The target is a bacterial arsenate reductase.

Target sequence: MSDITIYHNPRCSKSRATLALLQERGVSPAIVLYLDDPPDARELTDLLRKLGMRATQLVRRGEADYKAGGLDRESSDEQVLAAMAKHPKLIERPIVVRGERAVLGRPPENVLALLGE

Starting minibinder sequence: GKTLSVRELYELLKAGKADDYTQELIANSLEYAKKNFKRLSKEELEILFKVVDILEANENKYYLSNEQEEIVDFVQEQKKIYLAQ

Folding the sequences together gives this model.
Amino acid sequence: MSDITIYHNPRCSKSRATLALLQERGVSPAIVLYLDDPPDARELTDLLRKLGMRATQLVRRGEADYKAGGLDRESSDEQVLAAMAKHPKLIERPIVVRGERAVLGRPPENVLALLGE
Amino acid sequence: GKTLSVRELYELLKAGKADDYTQELIANSLEYAKKNFKRLSKEELEILFKVVDILEANENKYYLSNEQEEIVDFVQEQKKIYLAQ
């Protein structure tokens, strides 16, 4: 069993391509369908730390929930984080986690960095 | 809201402007192109392929919703079928 987790949206082509790359490399990741089982603020904070990203780098600005949640370019990281926890469609995908490291699979090939050598 | 033809959308993206109005035009025009996909001429279809390539290459500039990304994905799959012929 792999220690890799993918936060997956099967309707997203990049999420599917990322999963396919992992499978091609013999990895069977734990799959989190985050739209059905959304991360809370604590889990998102941990993901952002592992990604090395601020909340404003992970949020999907093109979703209706962005404006509806009161977000704009001046919103704080804390405001953005809270919005993503409340509205999981705002979370960019896929996120792939291995231990204390994570990558965003956009492009999908970023996942290869987690596999190492 | 206003919708653009695939050619007009292509010209808009080539101009490179990225304001809220442009974002609205992209959204409306993708939905219109999807709804009318089977009615596109060969020329219009080939232009739409270029449109989706530009949108995917510029995610930091043109922010798509999940629904709009699904339209882009659909067009990219149709492009693969088209080029395989």

Every structure and effect described here is a model's prediction, and none has been checked by experiment.

## Variant 1: S65W

What does S65W do in the binder loop leading into helix 4?

It is predicted to be strongly deleterious, so the starting sequence remains the working design. The small serine rests against target E63, whereas the tryptophan variant cannot be placed reliably on the target. A bulky indole ring may simply not fit where the loop approaches the surface.

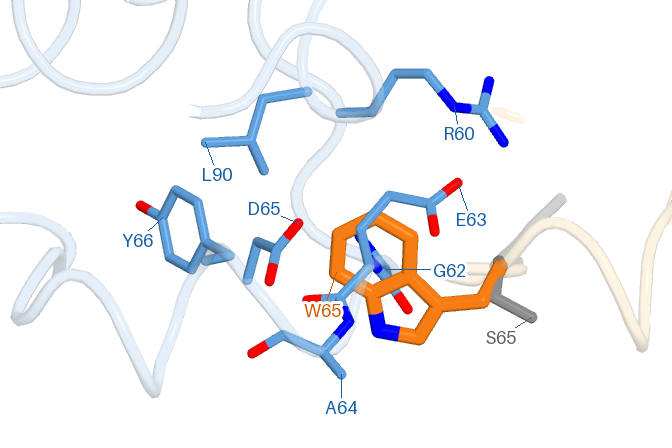
S65W is overlaid on the earlier pose near target R60, G62 and E63, with the old side chain gray, the new one orange and target residues blue. Each close-up shows one of several predicted models, with close polar atoms joined by dashes; the description keeps to bonds found in a majority of the models.

## Variant 2: D73E

How does the binder respond to D73E, a longer acid in helix 4?

The variant is expected to be a weaker binder and is set aside. Like aspartate, glutamate lies against target S13 and hydrogen-bonds to its side chain and backbone. It also gains a salt bridge to target R16, but binder E56 loses its bridge to target K14. That loss may outweigh the gain.

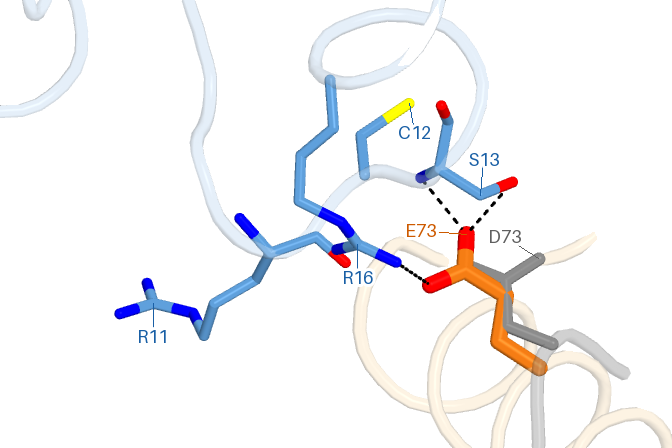
D73E is shown with target R11, C12, S13 and R16.

## Variant 3: Y63V

What follows from Y63V in the loop before helix 4?

A much weaker binder is expected. Tyrosine sits against target R61, and valine touches both R61 and neighboring G62, so the contacts alone do not explain the drop. Possibly a broad aromatic ring covers the arginine better than a short, branched side chain can.

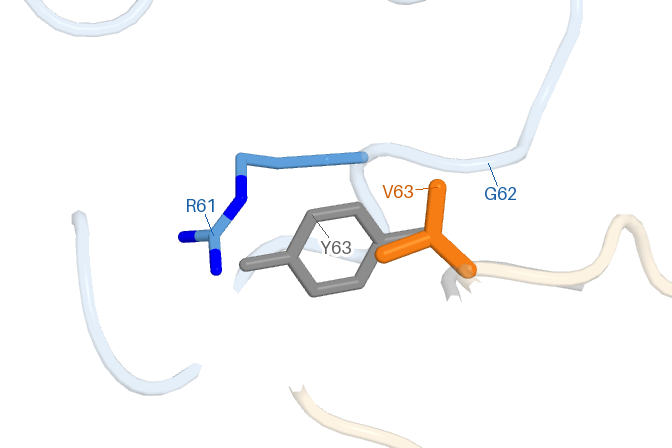
Y63V appears beside target R61 and G62.

## Variant 4: N66Q

What does one extra methylene, from N66Q, do at the start of helix 4?

The mutation is predicted to be beneficial and enters the working design. Asparagine leans on target E63 and hydrogen-bonds to it and to target R93. Glutamine keeps the bond to R93 and the backbone bond to E63, but trades the other E63 contacts for hydrogen bonds to target N9 and the backbone of target R11, against which it also rests. Binder E67 gains a salt bridge to R11 too. The longer side chain appears to bring the amide within reach of better partners.

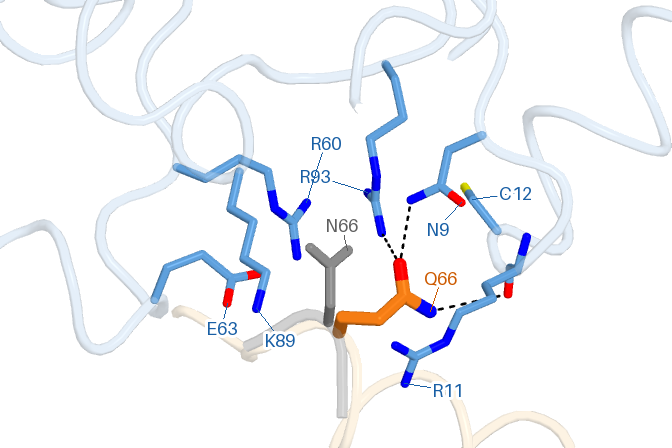
N66Q is shown among target N9, R11, E63 and R93.

## Variant 5: K17E+Y63V+Q66N+E70M

How does the working design fare with K17E+Y63V+Q66N+E70M?

This combination is predicted to be highly deleterious, and no dependable binding mode emerges. It undoes the glutamine at 66, repeats the valine at 63 and removes the helix 4 acid that pairs with target R11. Binder K17, in a loop, has no lasting contact to lose. Earlier results cast suspicion on Y63V and Q66N, but their shares cannot be separated here.

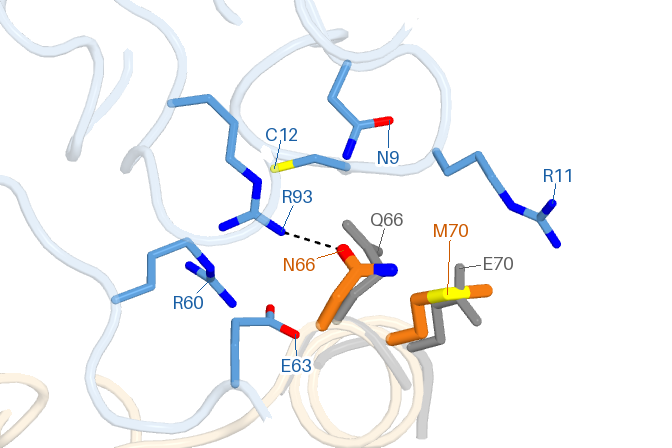
Q66N and E70M are drawn with target N9, R11, E63 and R93.

## Variant 6: E56G+E67L+E69D+E70L

What happens when E56G+E67L+E69D+E70L alters the glutamates of helices 3 and 4?

The result is expected to be a far weaker binder, with its position on the target uncertain. The mutations remove the charges linking binder E56 to target K14, and binder E67 and E70 to target R11. They also shorten binder E69, which bridges to target R60, R93 and R106. Poorer charge pairing with this basic surface is the likely cause.

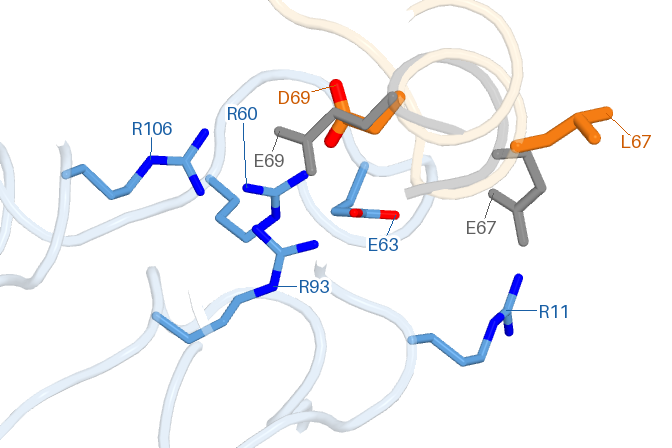
E69D and E67L are overlaid on the earlier pose near target R11, R60, R93 and R106.

## Variant 7: K17Y+E24D+Q66D+F74W

What is the effect of K17Y+E24D+Q66D+F74W?

It is predicted to be strongly deleterious. Binder positions 17, 24 and 74 make no persistent contact before or after. Aspartate at 66 forms salt bridges with target R60 and R93, but gives up glutamine's contacts with target N9 and R11 and brings a negative charge near target E63. Binder E67 also loses its bridge to R11. Position 66 is the natural suspect, although this variant does not isolate it.

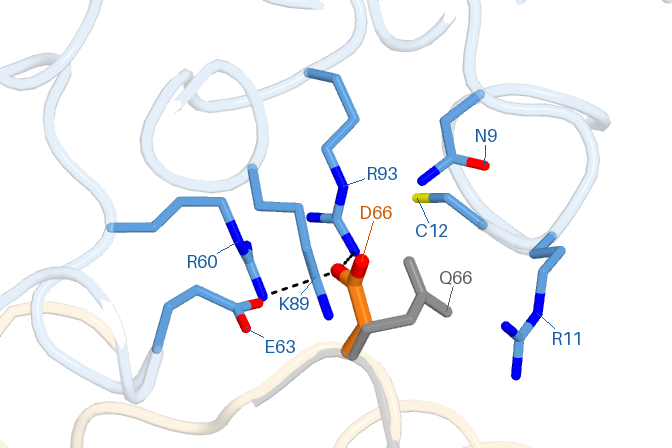
Q66D is shown with target N9, R11, R60, E63 and R93.

## Variant 8: D20V+E59I+Y63D+E70M

Where does D20V+E59I+Y63D+E70M leave the design?

It is expected to be a weaker binder. Aspartate at 63 stays against target R61 and adds a salt bridge to target R73. However, the hydrophobic replacements at binder positions 20, 59 and 70 forfeit bridges to target K67, R106 and R11, respectively, with I59 and M70 only grazing the former partners. Binder Q66 also stops resting against R11. The added charge pair seems too little to compensate.

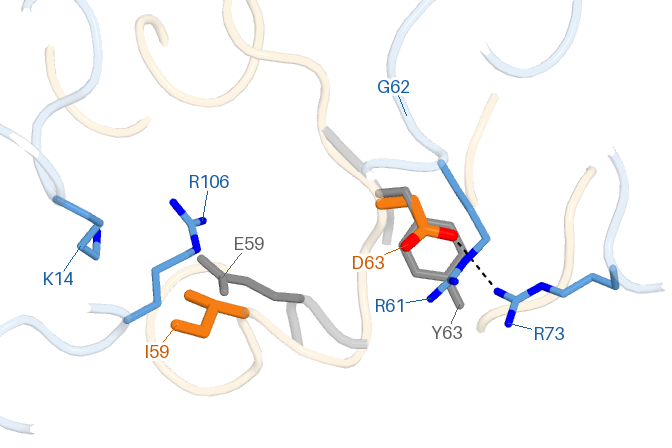
Y63D and E59I appear with target K14, R61, R73 and R106.

## Variant 9: E56D+Y63E+Q66R+D73K

How does the new charge pattern of E56D+Y63E+Q66R+D73K play out?

A much weaker binder is expected, and the model finds no convincing complex. Positive side chains replace binder Q66 and D73, whose hydrogen-bond partners include target R93 and S13, respectively. Repulsion from the arginine-rich site is plausible. Shortening the acid that meets target K14 and removing the ring on target R61 could also contribute.

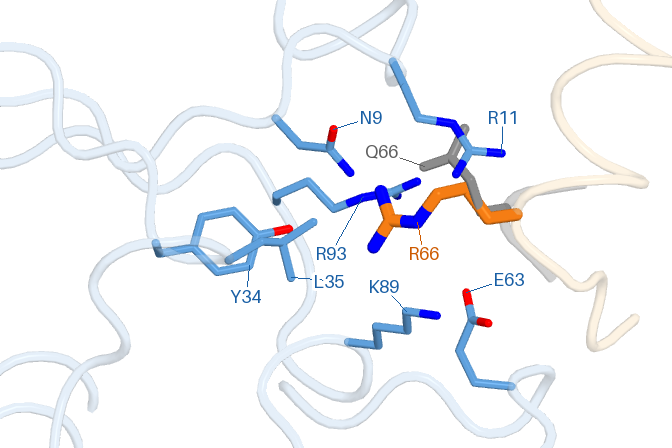
Q66R is overlaid on the earlier pose among target N9, R11, K89 and R93.

## Variant 10: D20E+S65L+Q66Y+E69Q

What comes of D20E+S65L+Q66Y+E69Q?

The set is predicted to be severely deleterious, leaving no trustworthy arrangement from which to read new contacts. E69Q neutralizes the acid that pairs with target R60, R93 and R106, while leucine and tyrosine add bulk near target E63. D20E lengthens the partner of target K67. Lost charge and crowding are both reasonable explanations.

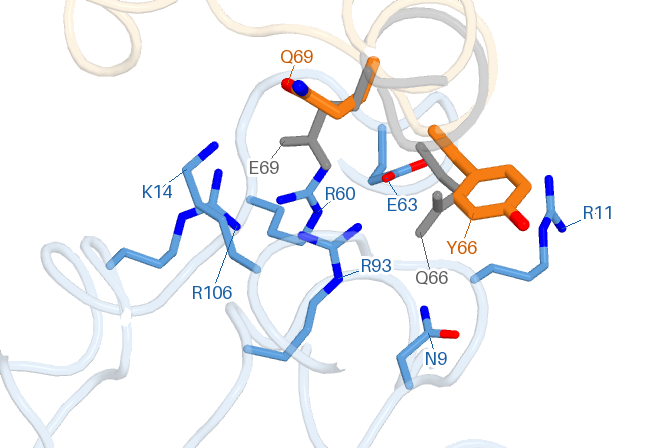
Q66Y and E69Q are overlaid on the earlier pose with target N9, R60, R93 and R106.

## Variant 11: Y32N+K34G+V52A+Q76R

What does Y32N+K34G+V52A+Q76R, spread over helices 2, 3 and 4, do?

This variant is expected to be a stronger binder, and all four mutations join N66Q in the working design. None of these positions touches the target consistently, before or after, so contacts do not account for the gain. An indirect effect on how the helices settle is possible, but no single mutation can be credited.

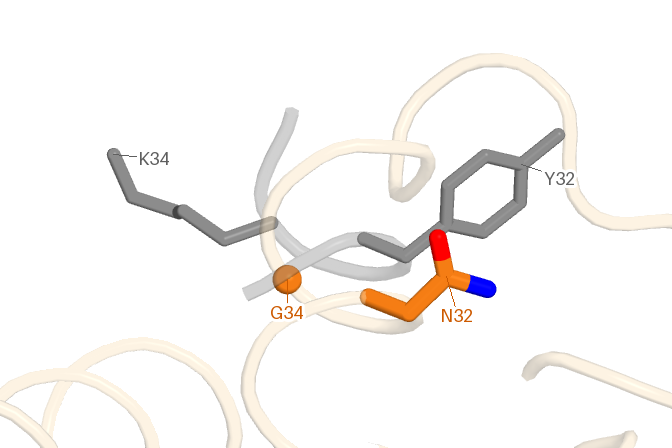
Y32N and K34G are shown, with no target residue near enough to draw.

## Variant 12: E59Q+L64H+S65Y+Q66D

How does E59Q+L64H+S65Y+Q66D, on the approach to helix 4, affect binding?

It is predicted to be highly deleterious, and the binder's placement becomes unreliable. E59Q removes the charge that pairs with target K14 and R106, and Q66D replaces the amide that reaches target N9 and R11. S65Y again puts a large ring in place of serine. Binder L64 bonds to target R60 through its backbone, so the role of histidine is harder to judge.

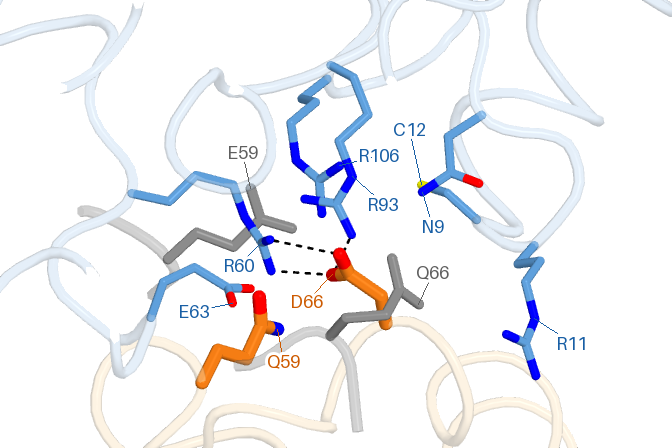
Q66D and E59Q are drawn with target N9, R11, R93 and R106.

## Variant 13: G34K+A52V+E56D+Q66N

What happens with G34K+A52V+E56D+Q66N, which restores three starting residues?

The outcome is expected to be a far weaker binder. Positions 34 and 52 still lack stable contacts, and binder D56 keeps the salt bridge to target K14. Asparagine at 66 returns to target E63 and lets go of target N9 and R11, while binder E67 loses its bridge to R11. Binder D73 does settle against target S13. The pattern largely reverses variant 4, which points to Q66N without clearing the other mutations.

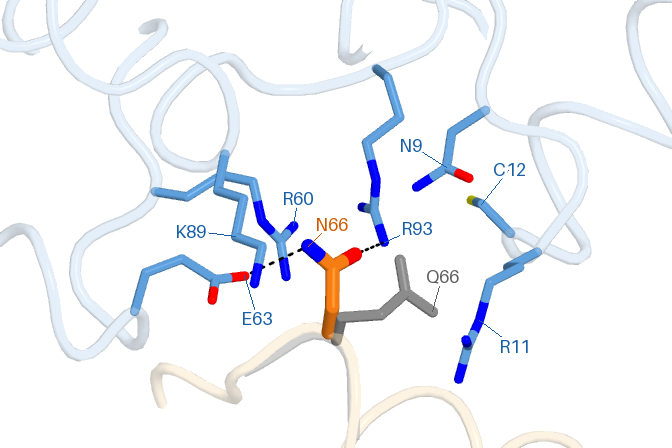
Q66N appears among target N9, R11, E63 and R93.

## Variant 14: K38S

What does K38S in helix 2 do to binding?

It is predicted to be roughly neutral, and the working design keeps its lysine. Neither side chain holds a contact with the target, which fits the lack of a clear effect.

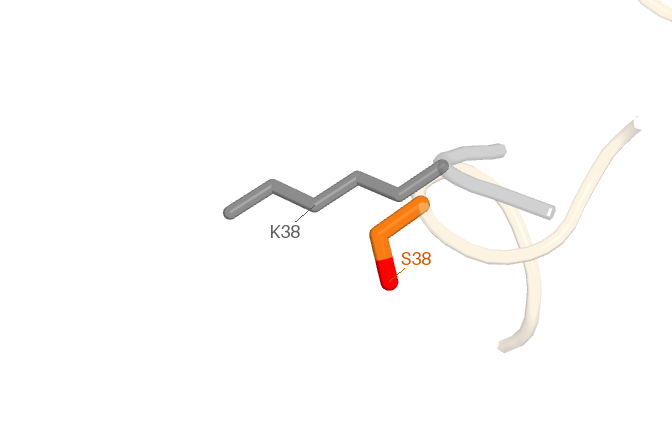
K38S is shown, with no target residue within drawing range.

## Variant 15: Y63W+Q66N+E69S+E70V

How does Y63W+Q66N+E69S+E70V compare with the working design?

It is expected to be a much weaker binder, with no well-defined position on the target. Tryptophan keeps an aromatic ring at the position facing target R61. However, serine cannot reproduce binder E69's salt bridges to target R60, R93 and R106, nor can valine replace E70's bridge to target R11. With Q66 shortened as well, the variant says little about tryptophan itself.

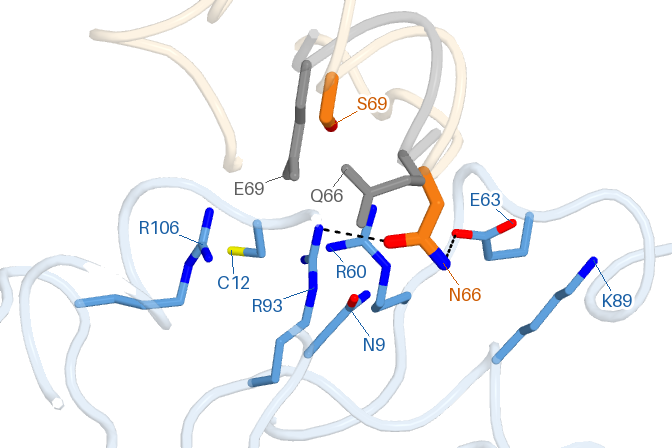
Q66N and E69S are shown with target N9, R60, R93 and R106.

## Variant 16: D20E+E59D+K61E+Q66D

What results from D20E+E59D+K61E+Q66D, which makes the binder more acidic?

The combination is predicted to be deleterious. In helix 2, binder E20 and E24 gain salt bridges to target R73 and K67, respectively. In the loop, binder D59 holds target R106 but loses target K14, and position 61 stays unengaged. Binder D66 again exchanges target N9 and R11 for bridges to target R60 and R93, close to the like charge of target E63. The gains apparently fall short of the losses.

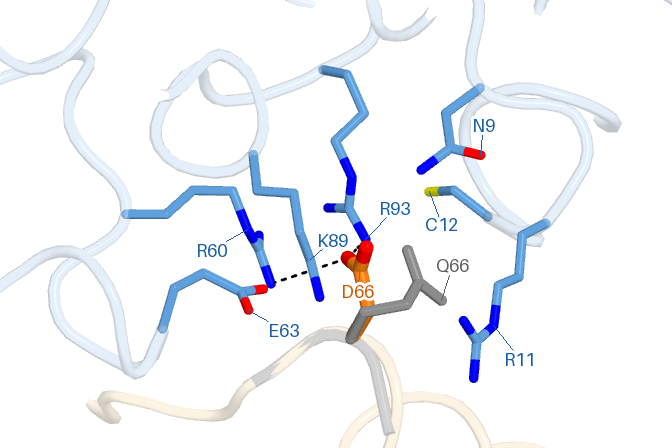
Q66D is drawn beside target R11, R60, E63 and R93.

## Variant 17: Q66D

What does Q66D do on its own?

Alone, it is predicted to be strongly deleterious. Aspartate keeps the backbone hydrogen bond to target E63 and forms salt bridges with target R60 and R93, but loses target N9 and R11. Its shorter reach and repulsion from E63 probably outweigh the attraction to the arginines. The milder drop in variant 16 suggests that the accompanying mutations there partly offset this cost.

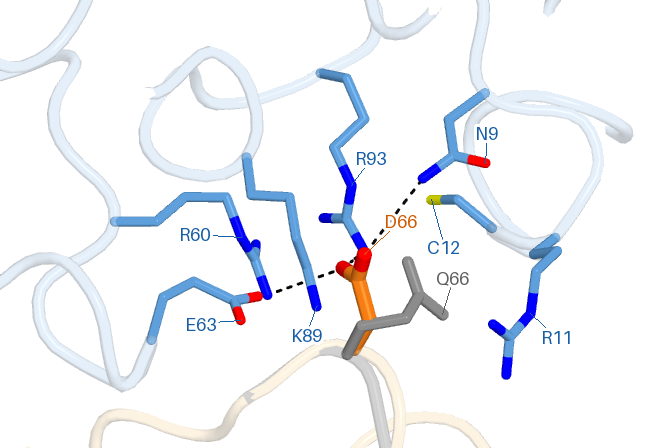
Q66D appears with target N9, R11, R60, E63 and R93.

## Variant 18: D20E+E59Q+L64Y+S65K

How does the design respond to D20E+E59Q+L64Y+S65K?

A far weaker binder is expected, and no reliable complex is obtained. Binder D20 has no regular partner in the working design, but E59Q removes the charge facing target K14 and R106. Larger side chains at 64 and 65 might disturb the loop's backbone bond to target R60, and lysine adds positive charge near that arginine. These possibilities cannot be told apart.

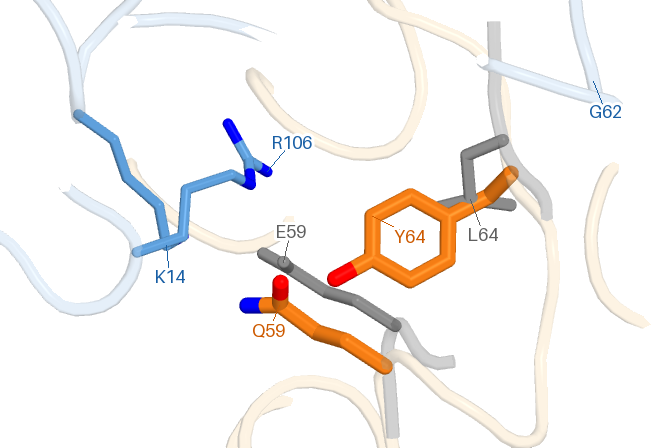
E59Q and L64Y are shown with target K14, G62 and R106.

## What the predictions favor

The best design overall carries Y32N+K34G+V52A+N66Q+Q76R, from variants 4 and 11. It is expected to be a much stronger binder than the starting sequence, and its interface is modelled with confidence.

Final sequence: GKTLSVRELYELLKAGKADDYTQELIANSLENAGKNFKRLSKEELEILFKVADILEANENKYYLSQEQEEIVDFVREQKKIYLAQ

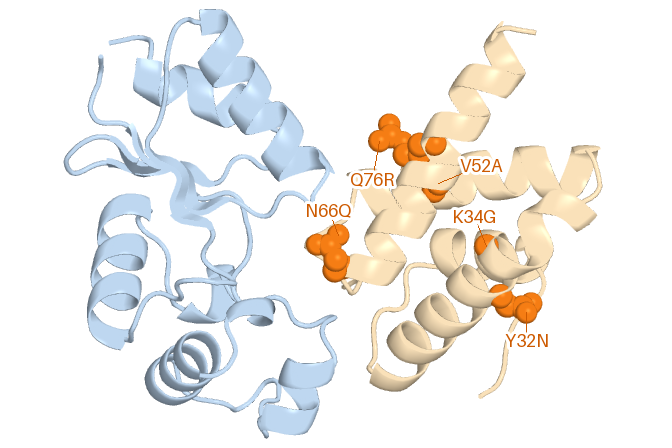
The final complex has the target in pale blue and the binder in pale orange, with side chains that differ from the start as orange spheres.

The predictions favor an acidic binder face against the target's basic residues. Binder E56 and E59 pair with target K14, E59 also with target R106, E67 and E70 with target R11, and E69 with target R60, R93 and R106. These glutamates are mutated only in combinations, so their individual importance is uncertain.

The clearest preference is for glutamine at binder position 66, a neutral amide long enough to reach target N9, R11 and R93. Asparagine and aspartate are both predicted to be poorer there. The models also prefer tyrosine to valine at 63, against target R61, and aspartate to glutamate at 73, beside target S13. They favor keeping a small serine at 65, next to the backbone hydrogen bond from binder L64 to target R60.

The predictions argue against bulk at 65, against stripping away the acids and, more tentatively, against adding positive charge to this face. A new salt bridge is not enough reason to keep a mutation, since several variants gain one while losing other contacts and are expected to be weaker binders.